Let's begin with an arginine, a long, positively charged side chain on a strand of our target, a DUF2187 domain-containing protein from Bacillus. It lay within the site faced by a nanobody of 119 residues.

Here is the target: MQAKIGETIVFERDGMEITGIVIKKYERSILIEIVTVMGGDFPYDRTVVNHKKYRLCIDKNKWETFYV

And here is the starting nanobody: QVQLVESGGGLVQAGGTLKLSCAASGSISSFYFMAWYRQAPGKQRELVASIVSNGYTNYADSVKGRFTISKDNAENTLYLRMNSLKPEDTAVYYCKAIKDPDYGSPSYWGQGTQVTVSS

All the structures were predicted, and every verdict on binding came from scoring their interfaces, not from experiment. Nanobody numbering simply runs along the chain. Each variant was built on the best design so far, the baseline, and compared with it.

We start with Y32D, Y56R and P101A. The binder's Tyr32, in CDR1, lay against target Lys24; Tyr56, in CDR2, against target Gly6 and Lys62; and Pro101, in CDR3, against target Ile23 and Lys24. The predicted interaction benefited greatly, and this became the baseline. The pose shifted, and Asp32 took over from binder Asp102 in forming a salt bridge to Lys24. Arg56 stayed on Gly6, and binder Tyr103 reached target Thr47. Ala101 kept Ile23 and made a backbone hydrogen bond to Lys24. Better pairing with that lysine plausibly helped, though the edits can't be separated.

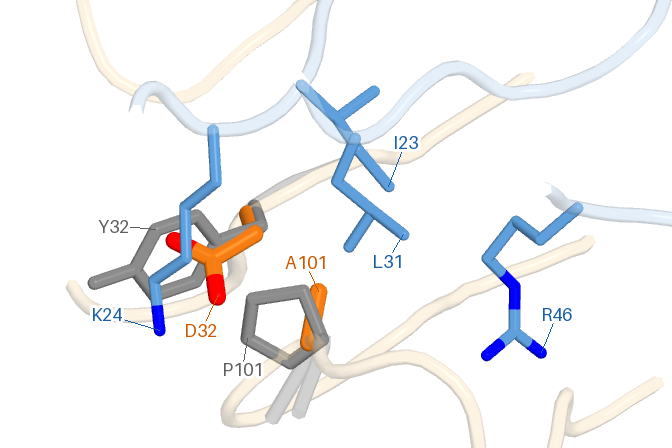
P101A and Y32D near target Ile23, Lys24, Leu31 and Arg46, with old side chains gray, new ones orange and target residues blue. In every panel, a dashed line is a polar contact in that particular model; the text goes by what most predictions agree on, which may be fewer bonds.

Next came S50I and P106Y. Ser50, in CDR2, only grazed target Ile21, as Pro106, in CDR3, grazed our arginine, target Arg46. Predicted binding was much lower. Ile50 packed against the target's Ile21 and Trp63, while Tyr106 added little. But binder Asn58 lost Ile21 and its hydrogen bond to target Gly6, and binder Asp102 lost its backbone bond to Arg46. The isoleucine may have crowded out a useful neighbor.

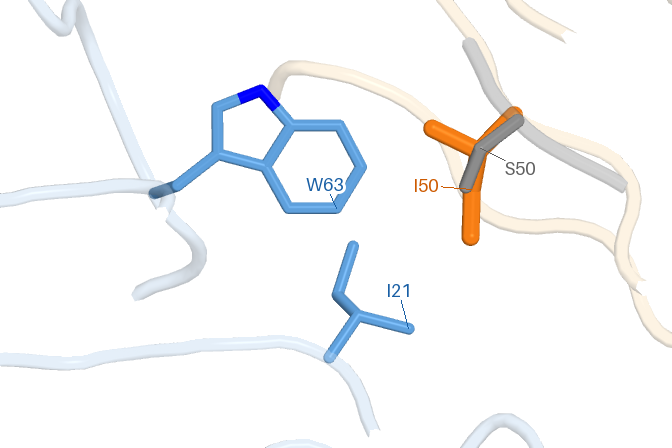
S50I beside target Ile21 and Trp63.

D32Q and D102N removed two negative charges. Asp32 had bridged to target Lys24, and Asp102 had a backbone hydrogen bond with target Arg46. Here, modelled binding worsened. Asn102 kept that bond, but Gln32 merely brushed the target's Ile23 and Lys24. A neutral amide can't form a salt bridge, which was the likelier cost.

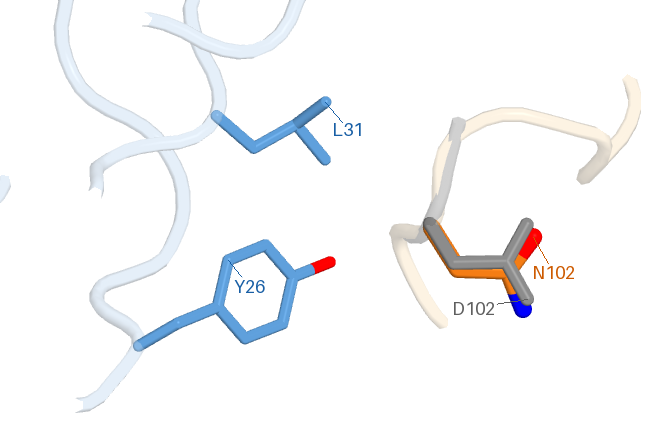
D102N beside target Tyr26 and Leu31.

Now take D32I, R56P and D100T. Asp32 paired with target Lys24, Arg56 rested on target Gly6, and Asp100, in CDR3, lightly touched Lys24. What these edits did, basically, was reduce predicted binding sharply. Ile32 lost the bridge, Thr100 had no lasting contact, and Pro56 stayed on Gly6. Despite some new CDR3 contacts, hydrogen bonds from binder Asn54 to target Ile5 and binder Ala101 to Lys24 disappeared. Stripping acids from around the lysine probably hurt, and proline may have strained CDR2.

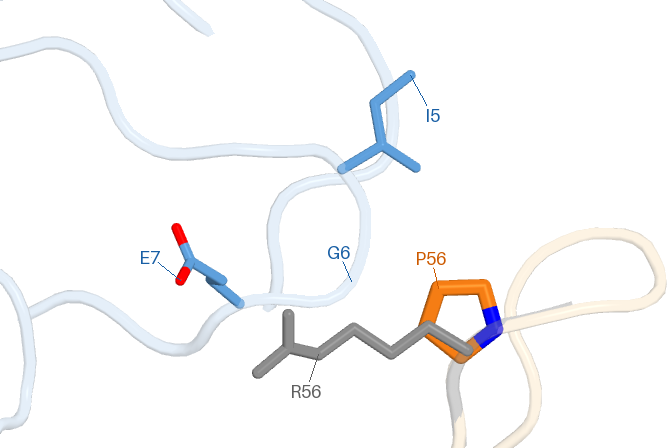
R56P beside target Ile5, Gly6 and Glu7.

Another variant combined R56N, D100S and S107G. Besides Arg56 on target Gly6 and Asp100 near target Lys24, this involved Ser107, in CDR3, which hydrogen-bonded to target Arg46. The computed interaction suffered. Asn56 bonded to the backbone of target Ile5 and Ser100 still grazed Lys24, but Gly107 had no hydroxyl to offer Arg46. That lost bond may have mattered, as may a new closeness between Arg46 and the binder's similarly charged Lys96.

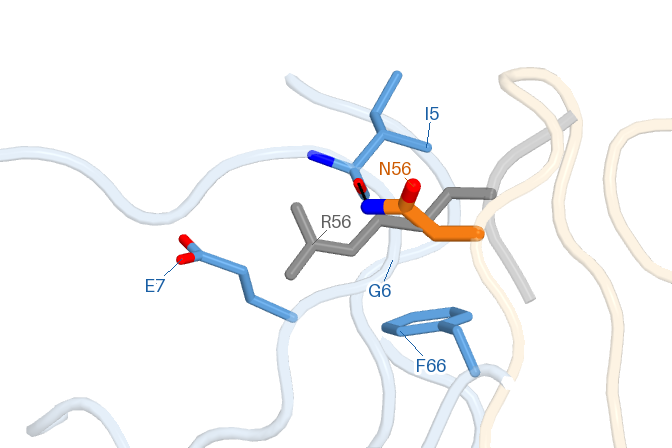
R56N among target Ile5, Gly6, Glu7 and Phe66.

Then we had S50N and D102T, where Ser50 skimmed target Ile21 and Asp102 held target Arg46 through a backbone bond. Predicted binding was higher, and both edits entered the baseline. Asn50 and Thr102 kept much the same contacts, while binder Ser105 gained a further hydrogen bond to Arg46. Perhaps CDR3 settled better around the arginine, but neither edit can claim that alone.

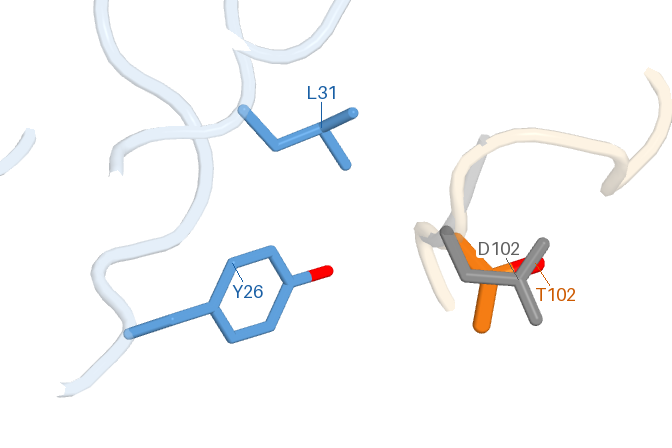
D102T beside target Tyr26 and Leu31.

Consider D32S, F33Y and V52L. Asp32 bridged to target Lys24; Phe33, in CDR1, lay on target Ile23 and Glu33; and Val52, in CDR2, on target Ile5 and Gly6. Modelled binding worsened markedly. Tyr33 kept its partners and Leu52 added target Ile21 and Ile23, but Ser32 lost touch. The pose shifted, and a salt bridge between framework Lys64 and target Asp59 broke. Extra packing apparently couldn't repay the lost charge pairs.

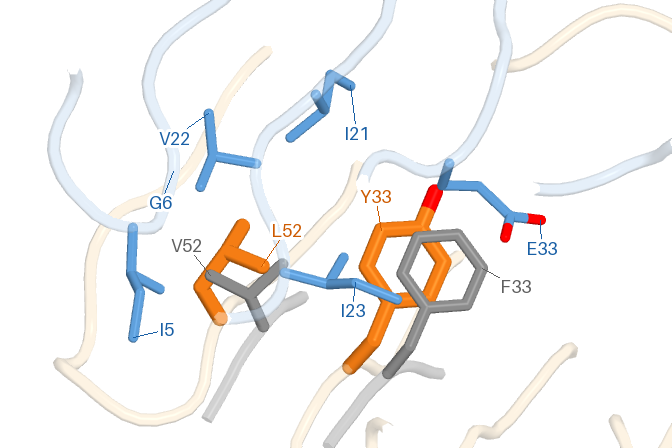
V52L and F33Y against target Ile5, Gly6, Ile21, Ile23 and Glu33.

That brings us to N54A, T102D and Y103R. Asn54, in CDR2, bonded to the backbone of target Ile5, Thr102 had its backbone bond with target Arg46, and Tyr103 lay on target Thr47. These edits cut predicted binding substantially. Asp102 engaged the target's Lys24 and Tyr26, but Ala54 and Arg103 found no steady partner, and binder Ser105 and Ser107 each lost a hydrogen bond to Arg46. Placing a positive charge near that arginine may have unsettled the loop.

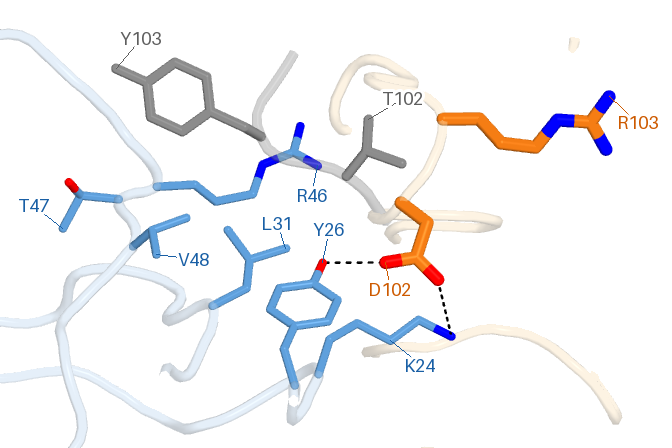
T102D and Y103R near target Lys24, Tyr26, Arg46 and Thr47.

With A101P and S105V, we stay in CDR3. Ala101 touched target Ile23 and made a backbone bond to target Lys24, while Ser105 bonded to target Arg46 through both backbone and side chain. The predicted interaction suffered heavily. Pro101 packed on the target's Ile23, Lys24 and Leu31 but lost the hydrogen bond, Val105 kept only its backbone bond, and binder Thr102 let go of Arg46. Proline has no backbone NH and valine no hydroxyl, so packing seems to have replaced more valuable bonds.

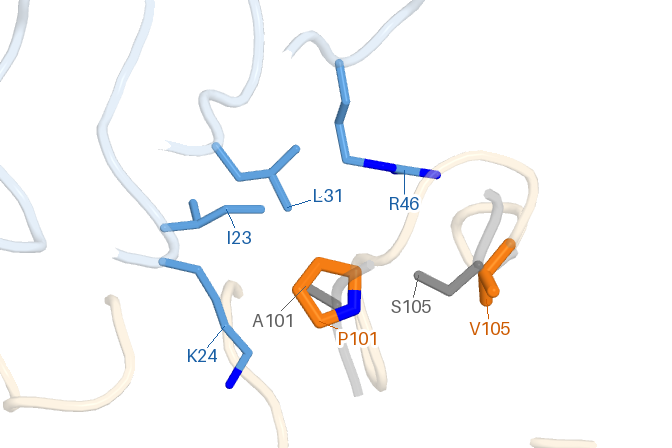
A101P and S105V near target Ile23, Lys24, Leu31 and Arg46.

N58M and A101M brought in two methionines. Asn58, in CDR2, touched target Ile21 and hydrogen-bonded to target Lys62 and the backbone of Gly6; Ala101 sat against target Ile23 and Lys24. Computed binding was far lower. The model couldn't place the nanobody reliably, so we have no new contacts to read. Lost polar bonds and added bulk are only guesses.

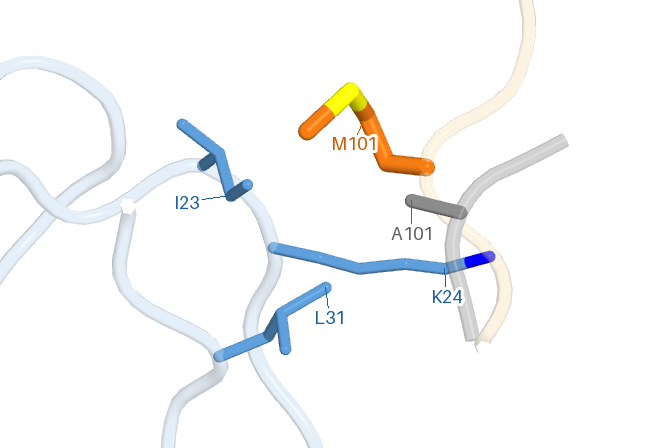
A101M near target Ile23, Lys24 and Leu31.

Now for F33L, V52Y and Y103L. Phe33 covered target Ile23 and Glu33, Val52 target Ile5 and Gly6, and Tyr103 target Thr47. Predicted binding worsened greatly, and no trustworthy pose emerged. A ring at 52 might have been too large so near the target's backbone, but there were no contacts to check this against.

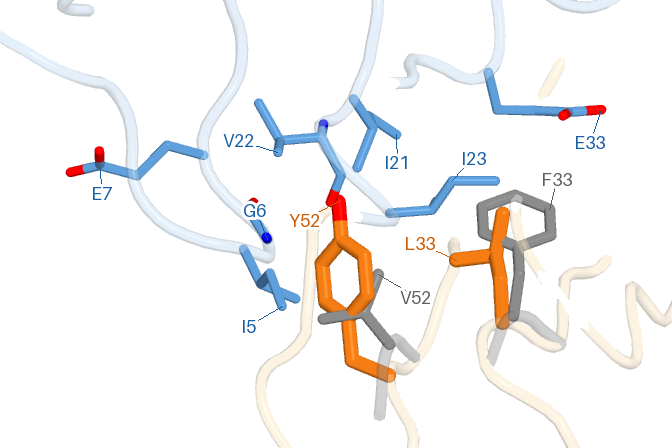
V52Y and F33L, laid onto the earlier design's pose, near target Ile5, Gly6, Ile23 and Glu33.

R56E and T102I replaced the arginine resting on target Gly6 and the threonine with a backbone bond to target Arg46. What they did was reduce expected binding considerably. Glu56 made only glancing contact, Ile102 lost the backbone bond, binder Ser105 lost a bond to Arg46, and binder Lys64 parted from target Asp59. An acid near target Glu7 may have been unwelcome, and the loosening around Arg46 probably contributed.

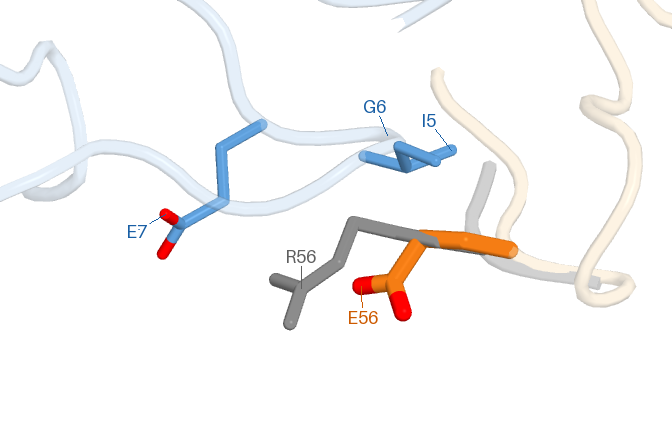
R56E beside target Ile5, Gly6 and Glu7.

Within CDR2, we had S53D and N58L. Ser53 brushed target Ile5, while Asn58 touched target Ile21 and bonded to target Gly6 and Lys62. The modelled interaction suffered severely. Asp53 had no stable partner, Leu58 retained only the Ile21 contact, and binder Ser105 lost a bond to target Arg46. Leucine is about asparagine's size but lacks its amide, suggesting that polarity mattered here.

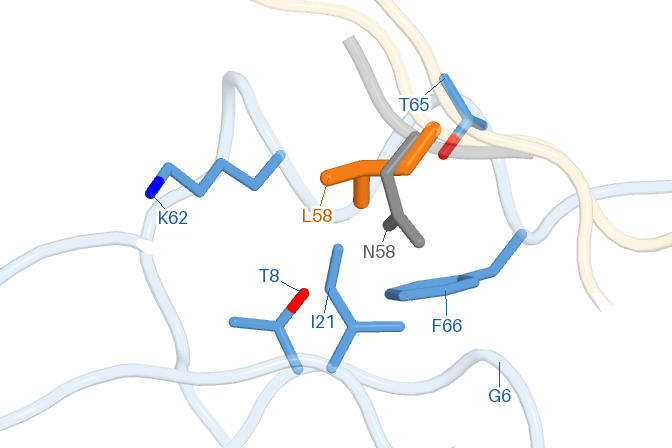
N58L among target Gly6, Thr8, Ile21 and Lys62.

N58M, S105D and S107W changed the asparagine bonded to target Gly6 and Lys62, and both serines bonded to target Arg46. Predicted binding was much lower, with no dependable placement of the nanobody. We might expect aspartate to suit an arginine, but disturbing both polar patches at once may have overwhelmed any benefit.

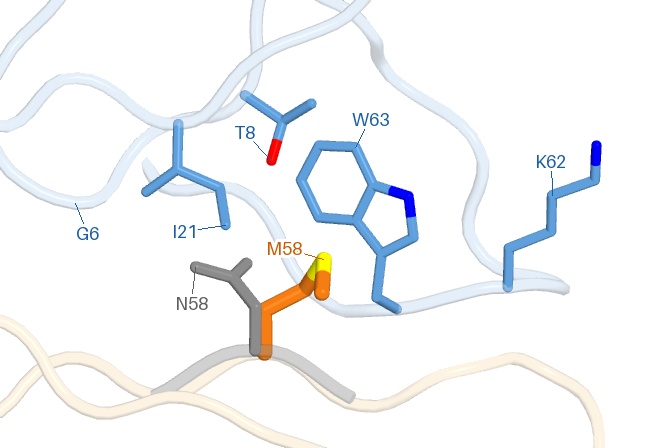
N58M among target Gly6, Thr8, Ile21, Lys62 and Trp63.

Turn to T102Y and Y103I, where Thr102 had its backbone bond with target Arg46 and Tyr103 lay on target Thr47. Computed binding improved, and the baseline took both edits. Tyr102 preserved the bond, Ile103 lightly touched the target's Leu31, Arg46, Thr47 and Val48, and binder Ile98 came off Arg46. Those contacts don't really explain the gain.

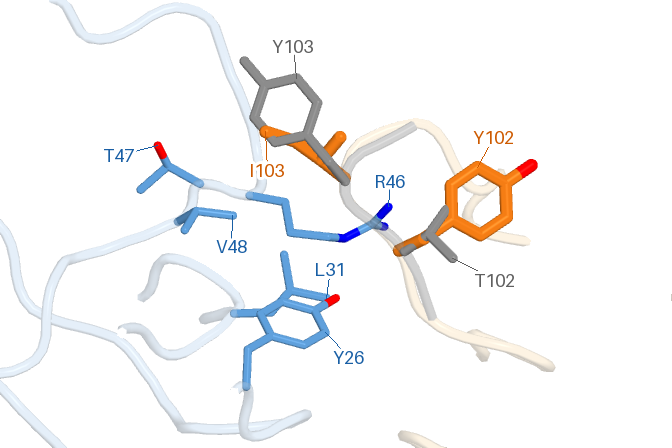
Y103I and T102Y near target Tyr26, Leu31, Arg46, Thr47 and Val48.

F33L and S105N altered the ring on target Ile23 and Glu33 and the serine doubly bonded to target Arg46. They reduced predicted binding a great deal. Leu33 kept its partners, but the pose shifted and Asn105 retained only the backbone bond. Binder Ala101 and Tyr102 lost their backbone bonds to target Lys24 and Arg46. New links from binder Tyr37 to target Glu33 and binder Lys96 to target Asp45 apparently couldn't make up for a loosened CDR3.

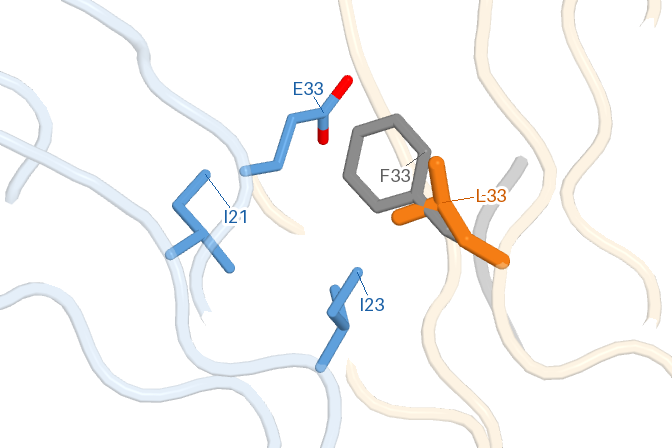
F33L against target Ile21, Ile23 and Glu33.

Then there were F33L, V52F and K96W. Phe33 lay on target Ile23 and Glu33, Val52 on target Ile5 and Gly6, and Lys96, at the base of CDR3, formed a salt bridge with that glutamate. The predicted interaction suffered greatly, and the pose was too uncertain to interpret. Two new rings and a missing positive charge could all have contributed.

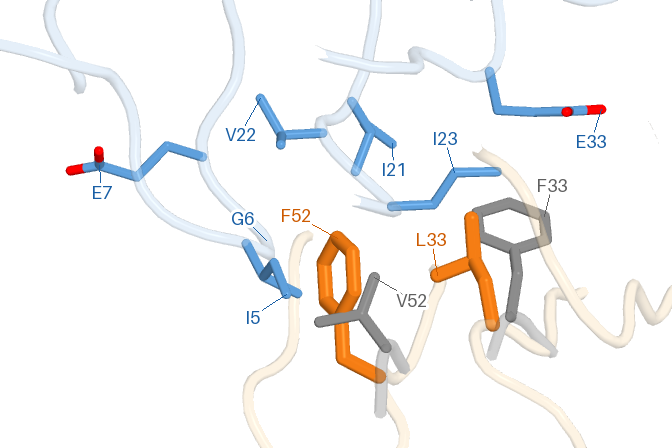
V52F and F33L, laid onto the earlier design's pose, near target Ile5, Gly6, Ile23 and Glu33.

So the best design carried Y32D, S50N, Y56R, P101A, D102Y and Y103I. Its interface was confidently modelled, and its predicted binding was far better than the start's.

Here is its sequence: QVQLVESGGGLVQAGGTLKLSCAASGSISSFDFMAWYRQAPGKQRELVANIVSNGRTNYADSVKGRFTISKDNAENTLYLRMNSLKPEDTAVYYCKAIKDAYIGSPSYWGQGTQVTVSS

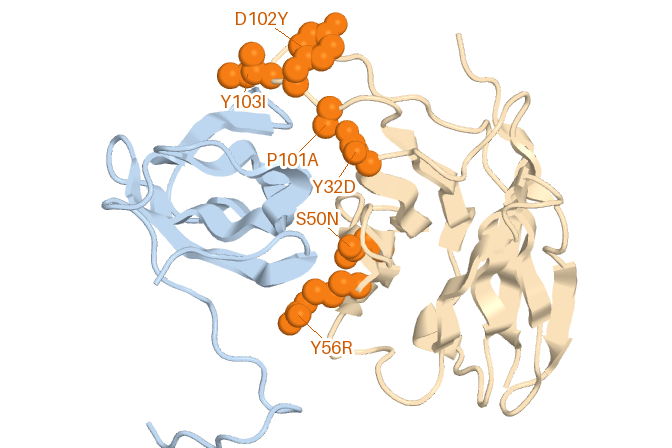
The whole final complex, with the target pale blue, the binder pale orange and side chains that differ from the start as orange spheres.

What did this target want? Remembering that edits always came in groups, the predictions favored opposite charges for its charged residues: binder Asp32 and Asp100 for target Lys24, binder Lys96 for target Glu33, and binder Lys64 for target Asp59. They favored small hydroxyl side chains at binder 105 and 107 for target Arg46, and alanine at 101, leaving the backbone free to bond with Lys24. At binder 102, keeping the backbone bond to Arg46 seemed more important than side-chain size, and tyrosine there did well alongside isoleucine at 103.

Along the target's Ile5, Gly6 and Ile21, the predictions favored binder asparagines at 50, 54 and 58, a compact valine at 52 and arginine at 56, with binder Phe33 covering target Ile23. They went against variants that removed the acid at 32, enlarged 52, replaced Phe33, or put hydrophobic side chains at 50, 58 or 105. Above all, they disfavored buying extra packing at the price of a hydrogen bond or salt bridge.